Client: The target is an anti-anti-sigma factor from Actinoplanes: MASPSSPRTDSGGPARPASAAVRLRPLEITVLRHPLGVRLRGEVDLATVPRLEPVLELLLDAPGDVVVDLGGVTFLDVGGGRALARTALLLRPTGRQVHLRAASPFVCRVLFLLGWADLFVLPEPA

The starting nanobody, numbered sequentially along its chain, is: EVQLVESGGGVVQPGGSLRLSCVASRIDVSKTVMAWYRQTPGNQRDWLATITSTGRIGYADSVKGRFTVSRDNAKNTVYLQMNSLRPEDTALYYCRDLYTEYWGQGTLVTVSS

Predicted structure:
């Protein structure tokens, strides 16, 4: 069994058979206060979105613009992009914007190709 | 600084139940986002459940229907009620305030026949 200290693919331990690797995808979420937002580290995709959803809903419940810090995001698929886009669309009727921080060129390209880049306030160059 | 103390772990037979407690100090659990995780040796911590300040709740698929997260604001405590326990639920269980990166020592749950 591979050591958890190395940057390796899925390691076992879940309730499902070991071959069901999707359940092992990491996503760490930190909630930010000033300004309100989230910092994401890892993969944002269909398998990890469920753990993000209650926090995204919290952002909808509070006033003001929100930040999504994508600096630690290593992968984004259509499911992950849709969750972020939905948040931006739901904030729009109240004049609230989602500001992306530290999105990699890959993440920005994914959002652009999905047609959702215009929903966000994009980061200034680092 | 934030302190979170997990308790309520122990040894239980398959099919049994336990209620874990997470008592917080220096934060108000009613105004933060609390989550439960577990960790087996050699693995990363697995997310289990989140409860937000506005009462929104999410569960990992592996525990949905068996585990329930709740909050008692008067005691500044978050709970994880674990029912229908299985041997694969054996792990060290942690609570976390998602506004910080603090991790406590956790409470050990062992499910064995």
């Amino acid at each position: 069994m591979a050591s958890p200290s190395s940057p390796r693919t899925d390691s076992g331990g879940p309730a499902r058979p070991a071959s069901a690797a999707v359940r092992l995808r990491p996503l760490e979420i930190t909630v930010l206060r000033h300004p309100l937002g989230v910092r994401l580290r890892g993969e944002v995709d269909l398998a990890t979105v469920p753990r993000l959803e209650p926090v995204l809903e919290l952002l909808l419940d509070a006033p003001g613009d929100v930040v999504v810090d994508l600096g630690g995001v290593t992968f984004l698929d259509v499911g992950g992009g849709r969750a972020l886009a939905r948040t931006a669309l739901l904030l729009r009727p109240t004049g609230r914007q989602v500001h992306l921080r530290a999105a990699s060129p890959f993440v920005c390209r994914v959002l652009f190709l999905l047609g959702w880049a215009d929903l966000f306030v994009l980061p200034e160059p680092a | 600084e934030v302190q979170l103390v997990e308790s309520g772990g122990g040894v239980v037979q398959p099919g049994g139940s336990l209620r874990l407690s997470c008592v917080a100090s220096r934060i108000d659990v009613s105004k933060t986002v609390m989550a439960w995780y577990r960790q087996t040796p050699g693995n990363q911590r697995d997310w289990l459940a989140t409860i937000t300040s506005t009462g929104r709740i999410g569960y990992a698929d592996s525990v949905k229907g068996r585990f329930t997260v709740s909050r008692d604001n008067a005691k500044n405590t978050v709970y994880l009620q674990m029912n229908s326990l299985r041997p694969e639920d054996t792990a060290l269980y942690y609570c976390r305030d998602l506004y910080t990166e603090y991790w406590g020592q956790g409470t050990l749950v062992t499910v064995s026949s």

Consultant: Every structure and outcome here comes from computational prediction, not measurement.

Client: What does T54D in CDR2 do?

Consultant: It scores far below the start. Binder Thr54 rests against target Asp61 and hydrogen-bonds to it. With aspartate there is no reliable pose, plausibly because two negative charges repel.

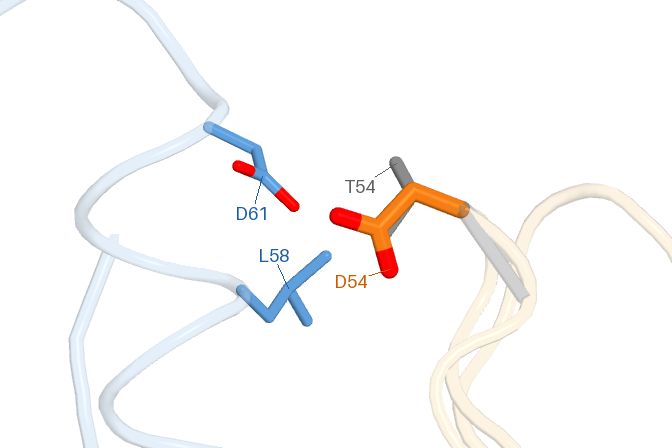
T54D is overlaid on the earlier pose, with the old side chain gray, the new one orange, and target Leu58 and Asp61 blue. Throughout, dashed lines are the polar contacts of just the one model drawn; the text follows the consensus of the predictions, so the two can differ.

Client: And T32S in CDR1?

Consultant: This variant ranks higher and becomes the working design. Neither side chain holds a steady target contact. Binder Thr54 gains packing against target Leu58, so the benefit may be indirect.

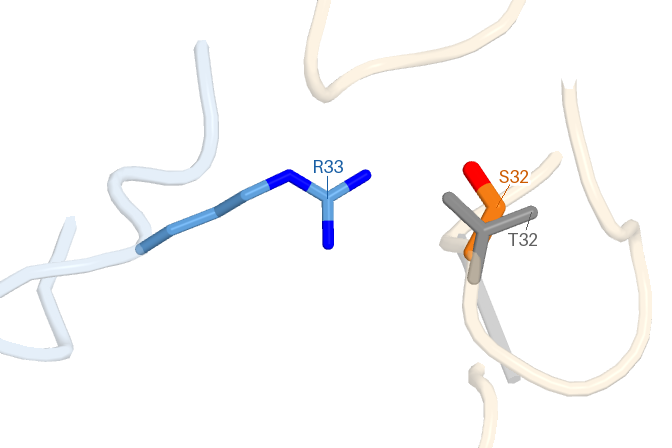
T32S is shown with target Arg33.

Client: How about T52V in CDR2?

Consultant: It ranks lower than the working design. Binder Thr52 lies against Pro54 and Leu58 on a target helix, while valine keeps only Pro54. The pose moves, binder Thr50 loses its packing, and binder Thr54 loses both its Leu58 contact and its hydrogen bond to target Asp61. Valine is similar in size, which suggests threonine's hydroxyl matters.

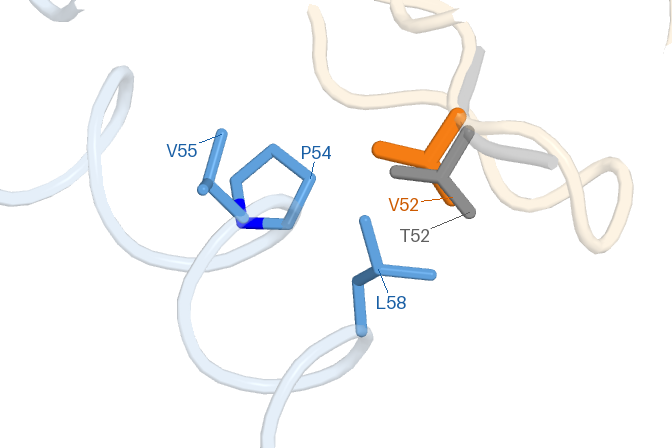
T52V appears with target Pro54, Val55 and Leu58.

Client: What happens with Y99D in CDR3?

Consultant: The variant scores far below the working design. Binder Tyr99 leans on target Val31 and Arg33, and aspartate leaves no dependable pose. Although its charge could complement arginine, the site seems to need nonpolar surface.

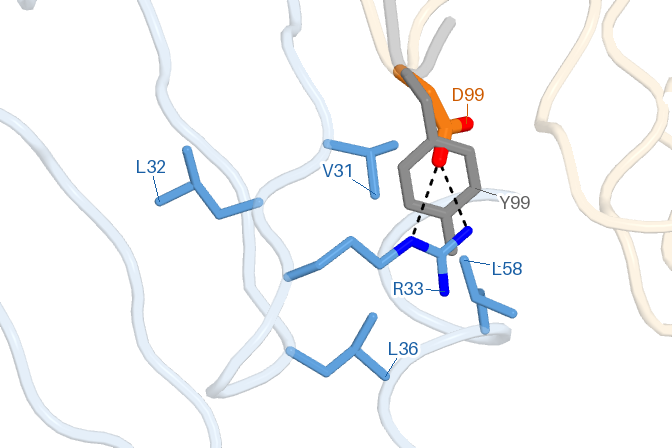
Y99D is drawn with target residues including Val31 and Arg33.

Client: And Y99V/E101S, both in CDR3?

Consultant: The pair scores above the working design, and both swaps carry forward. Val99 preserves the packing with target Val31 and Arg33, so a ring appears unnecessary. Binder Glu101 hydrogen-bonds to target Thr30 and forms a salt bridge with target Arg41, whereas serine only grazes Thr30. The pose adjusts, and binder Lys31 gains a backbone hydrogen bond to target Arg33. Neither swap can take the credit alone.

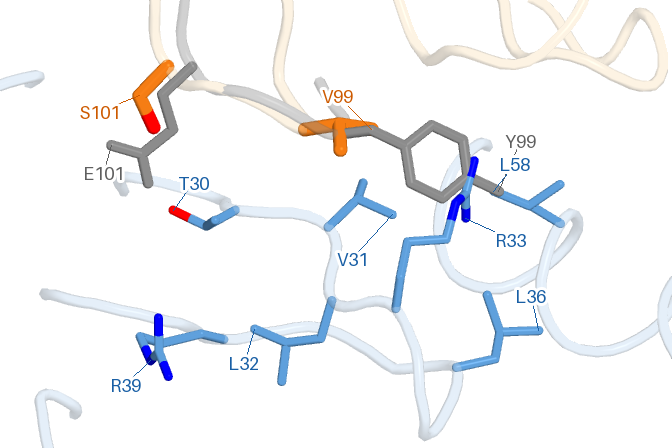
Y99V/E101S is shown with target residues including Thr30, Val31 and Arg33.

Client: What about R96N in CDR3?

Consultant: That ranks lower. Binder Arg96 forms a salt bridge with Glu28 on a target strand, while the shorter, neutral asparagine finds no lasting contact. In the altered pose binder Leu98 gains packing with target Ile29, apparently too little to compensate.

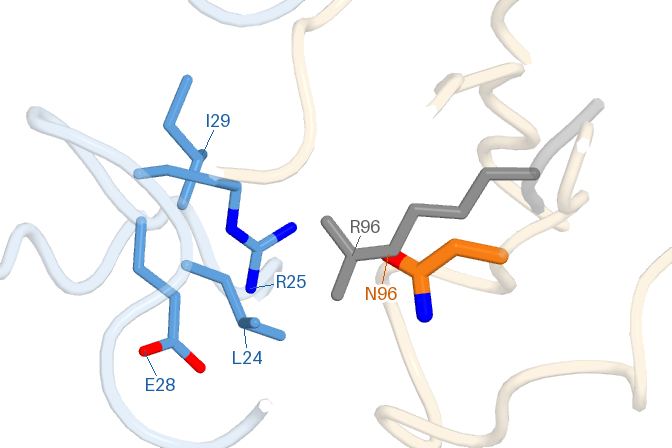
R96N appears with target Arg25, Glu28 and Ile29.

Client: How does L98V, in the same loop, fare?

Consultant: It scores far below the working design. Binder Leu98 makes a backbone-to-backbone hydrogen bond with target Val31, and with valine the placement becomes uncertain. Valine has the same backbone groups, so that bond alone doesn't explain the result.

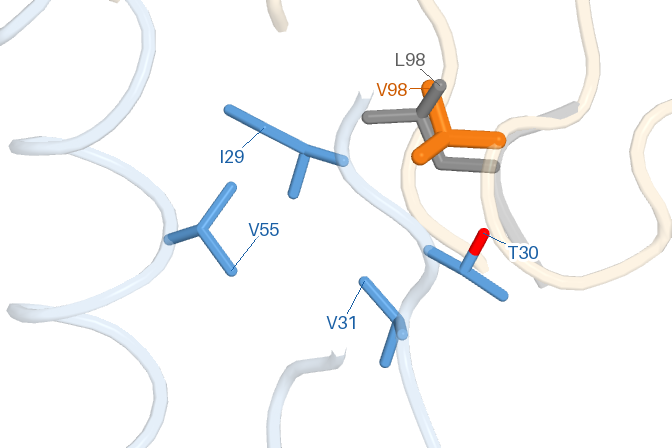
L98V is overlaid on the earlier pose with target Ile29, Thr30, Val31 and Val55.

Client: And R56S/I57F in CDR2?

Consultant: Together they rank much lower. Binder Arg56 lies along target Pro54 and Glu57 and forms a salt bridge with Asp61, while binder Ile57 just brushes Pro54. The variant has no trustworthy pose. Losing arginine is a plausible cause, but the bulky phenylalanine may contribute.

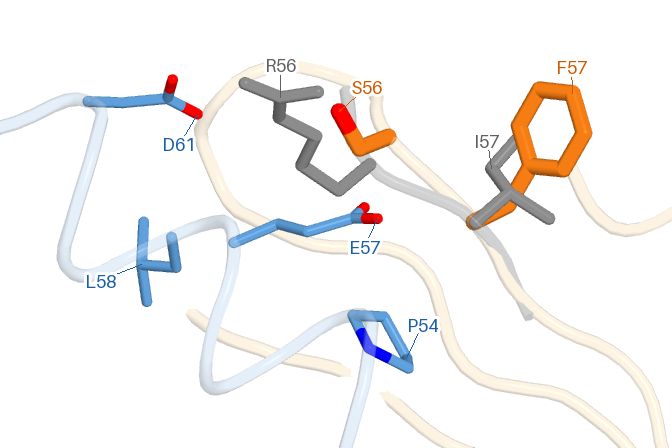
R56S/I57F is laid onto the earlier pose with target Pro54, Glu57 and Asp61.

Client: What does R56G do alone?

Consultant: It also ranks far lower, with no settled pose. Glycine has no side chain to cover target Pro54 and Glu57 or pair with Asp61, and it may loosen the loop too.

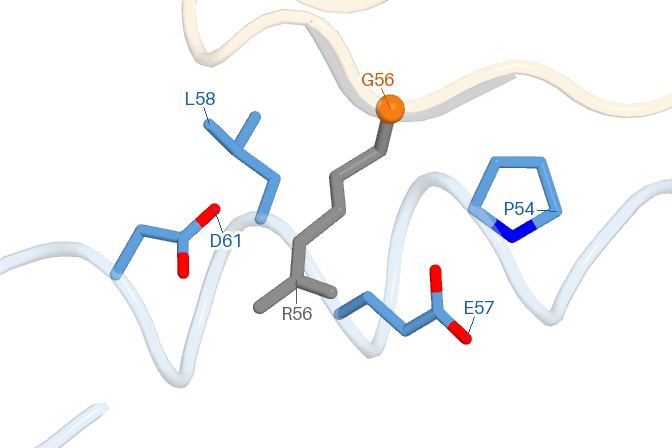
R56G is superimposed on the earlier pose with target Pro54, Glu57 and Asp61.

Client: How about L98M in CDR3?

Consultant: Methionine scores far below leucine. The arrangement with the backbone bond to target Val31 gives way to an uncertain pose. Methionine is nonpolar but unbranched and more flexible, so hydrophobicity alone seems insufficient.

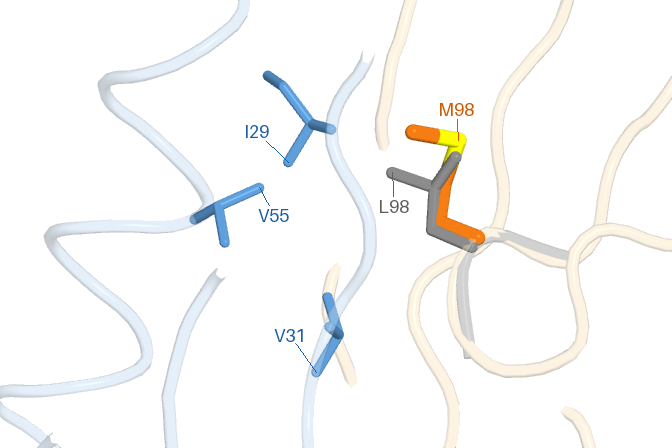
L98M is overlaid on the earlier pose with target Ile29, Val31 and Val55.

Client: And R96I in that loop?

Consultant: This one ranks much lower than the working design. The salt bridge to target Glu28 disappears, isoleucine makes no consistent contact, and the binder moves. Alongside the asparagine result, this suggests the position needs a long, positive side chain.

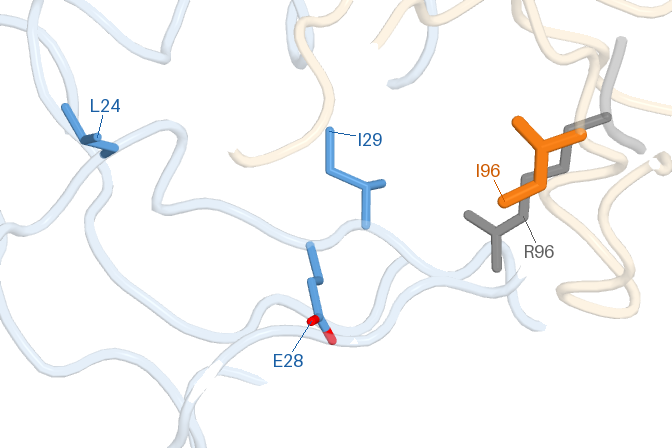
R96I is drawn with target Leu24, Glu28 and Ile29.

Client: What comes of R56V in CDR2?

Consultant: It scores far below the working design. Valine still contacts target Pro54 and Glu57, but cannot form arginine's salt bridge with Asp61. Binder Thr54 also loses its hydrogen bond and packing with that aspartate. Touching the helix is apparently not enough without holding Asp61.

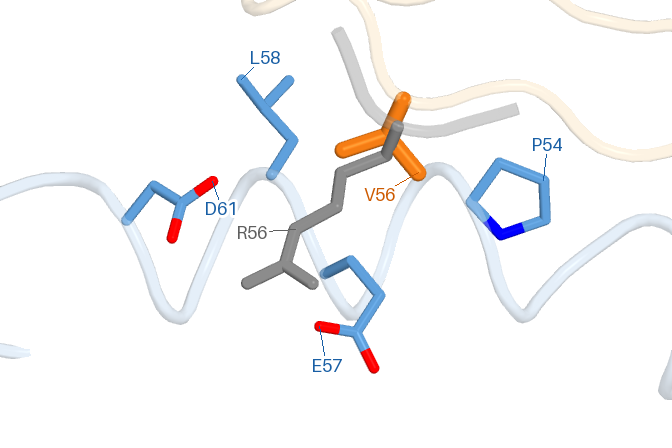
R56V appears with target Pro54, Glu57 and Asp61.

Client: And S53Y, also in CDR2?

Consultant: It ranks higher and joins the working design. Binder Ser53 only skims target Leu58, whereas tyrosine settles against it as the pose shifts. The broad ring probably covers nonpolar surface that serine is too small to reach.

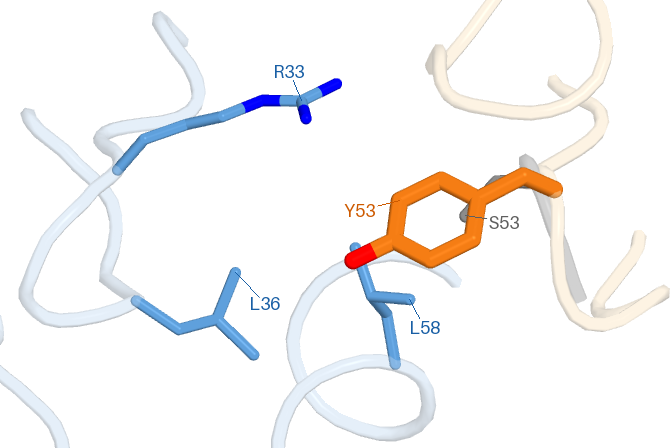
S53Y is shown with target Arg33, Leu36 and Leu58.

Client: What about Y53R/R56K in the same loop?

Consultant: The pair scores far below the new working design and yields no reliable pose. It replaces both the ring on target Leu58 and the arginine spanning target Pro54, Glu57 and Asp61. Lysine keeps the charge but lacks arginine's flat hydrogen-bonding tip, while binder Arg53 puts a charge beside a nonpolar patch. Either or both could be responsible.

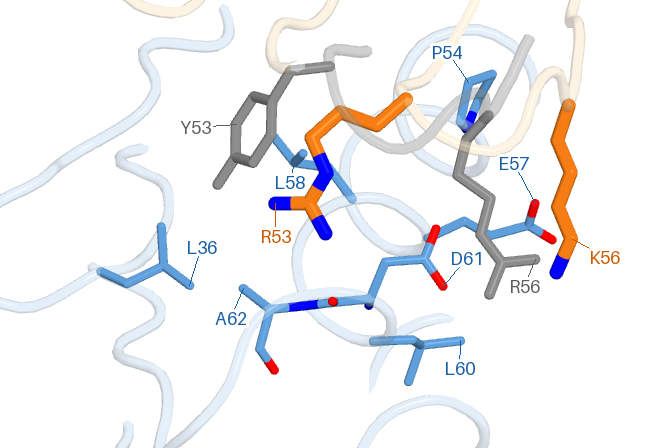
Y53R/R56K is drawn with target residues including Pro54, Glu57, Leu58 and Asp61.

Client: How does L98I in CDR3 do?

Consultant: Isoleucine ranks far lower. Leucine's backbone bonds to target Val31, but its isomer leaves the binder without a clear placement. Given valine and methionine too, leucine's particular shape may support the loop, though the contacts don't show how.

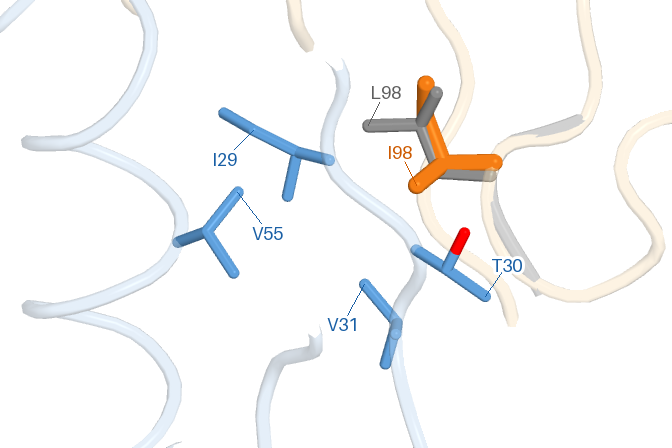
L98I is laid onto the earlier pose with target Ile29, Thr30, Val31 and Val55.

Client: And S32E in CDR1?

Consultant: It scores below the working design. Binder Ser32 has only a glancing contact with target Arg33, and glutamate forms a salt bridge there. The pose shifts, and binder Arg96 gains packing against target Glu28. These gains don't explain the drop, and they show that an added salt bridge need not improve a design.

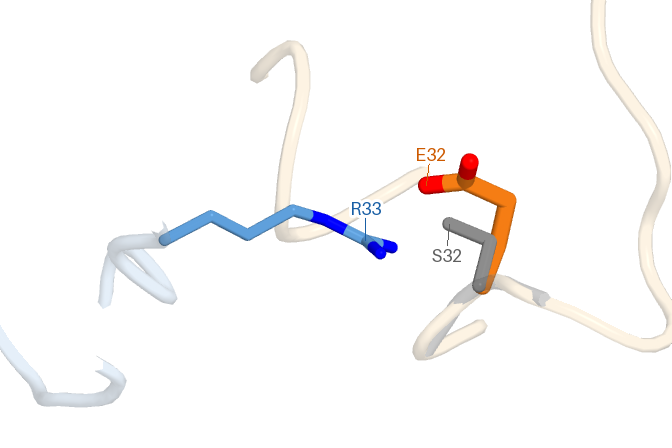
S32E is shown with target Arg33, the old binder laid onto the new pose.

Client: Which design ranks highest overall?

Consultant: The one carrying T32S/S53Y/Y99V/E101S, which scores far above the start and has a confidently predicted interface: EVQLVESGGGVVQPGGSLRLSCVASRIDVSKSVMAWYRQTPGNQRDWLATITYTGRIGYADSVKGRFTVSRDNAKNTVYLQMNSLRPEDTALYYCRDLVTSYWGQGTLVTVSS

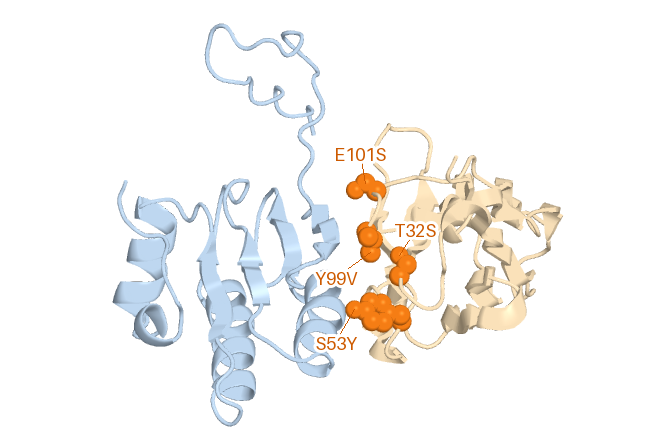
The whole final complex shows the target in pale blue and the binder in pale orange, with side chains that differ from the start as orange spheres.

Client: So what does this target want from a binder?

Consultant: The predictions favor holding both its helical face and its strand. On the helical side, they favor binder Arg56 and Thr54 engaging target Asp61, with Thr52 and an aromatic Tyr53 against target Leu58. Binder Trp47 covers target Pro50 and Arg51, and binder Thr50 meets target Pro54, though no swap tests either.

Along the strand and the loop after it, they favor binder Arg96 paired with target Glu28, and leucine specifically at 98, whose backbone bonds to target Val31. Binder position 99 suits a side chain with nonpolar surface, such as valine, against target Val31 and Arg33, and a small serine suits binder position 32.

They argue against aspartate at binder positions 54 or 99, glutamate at 32, and replacing Arg56 or Arg96. Even conservative-looking swaps such as T52V and L98I rank lower.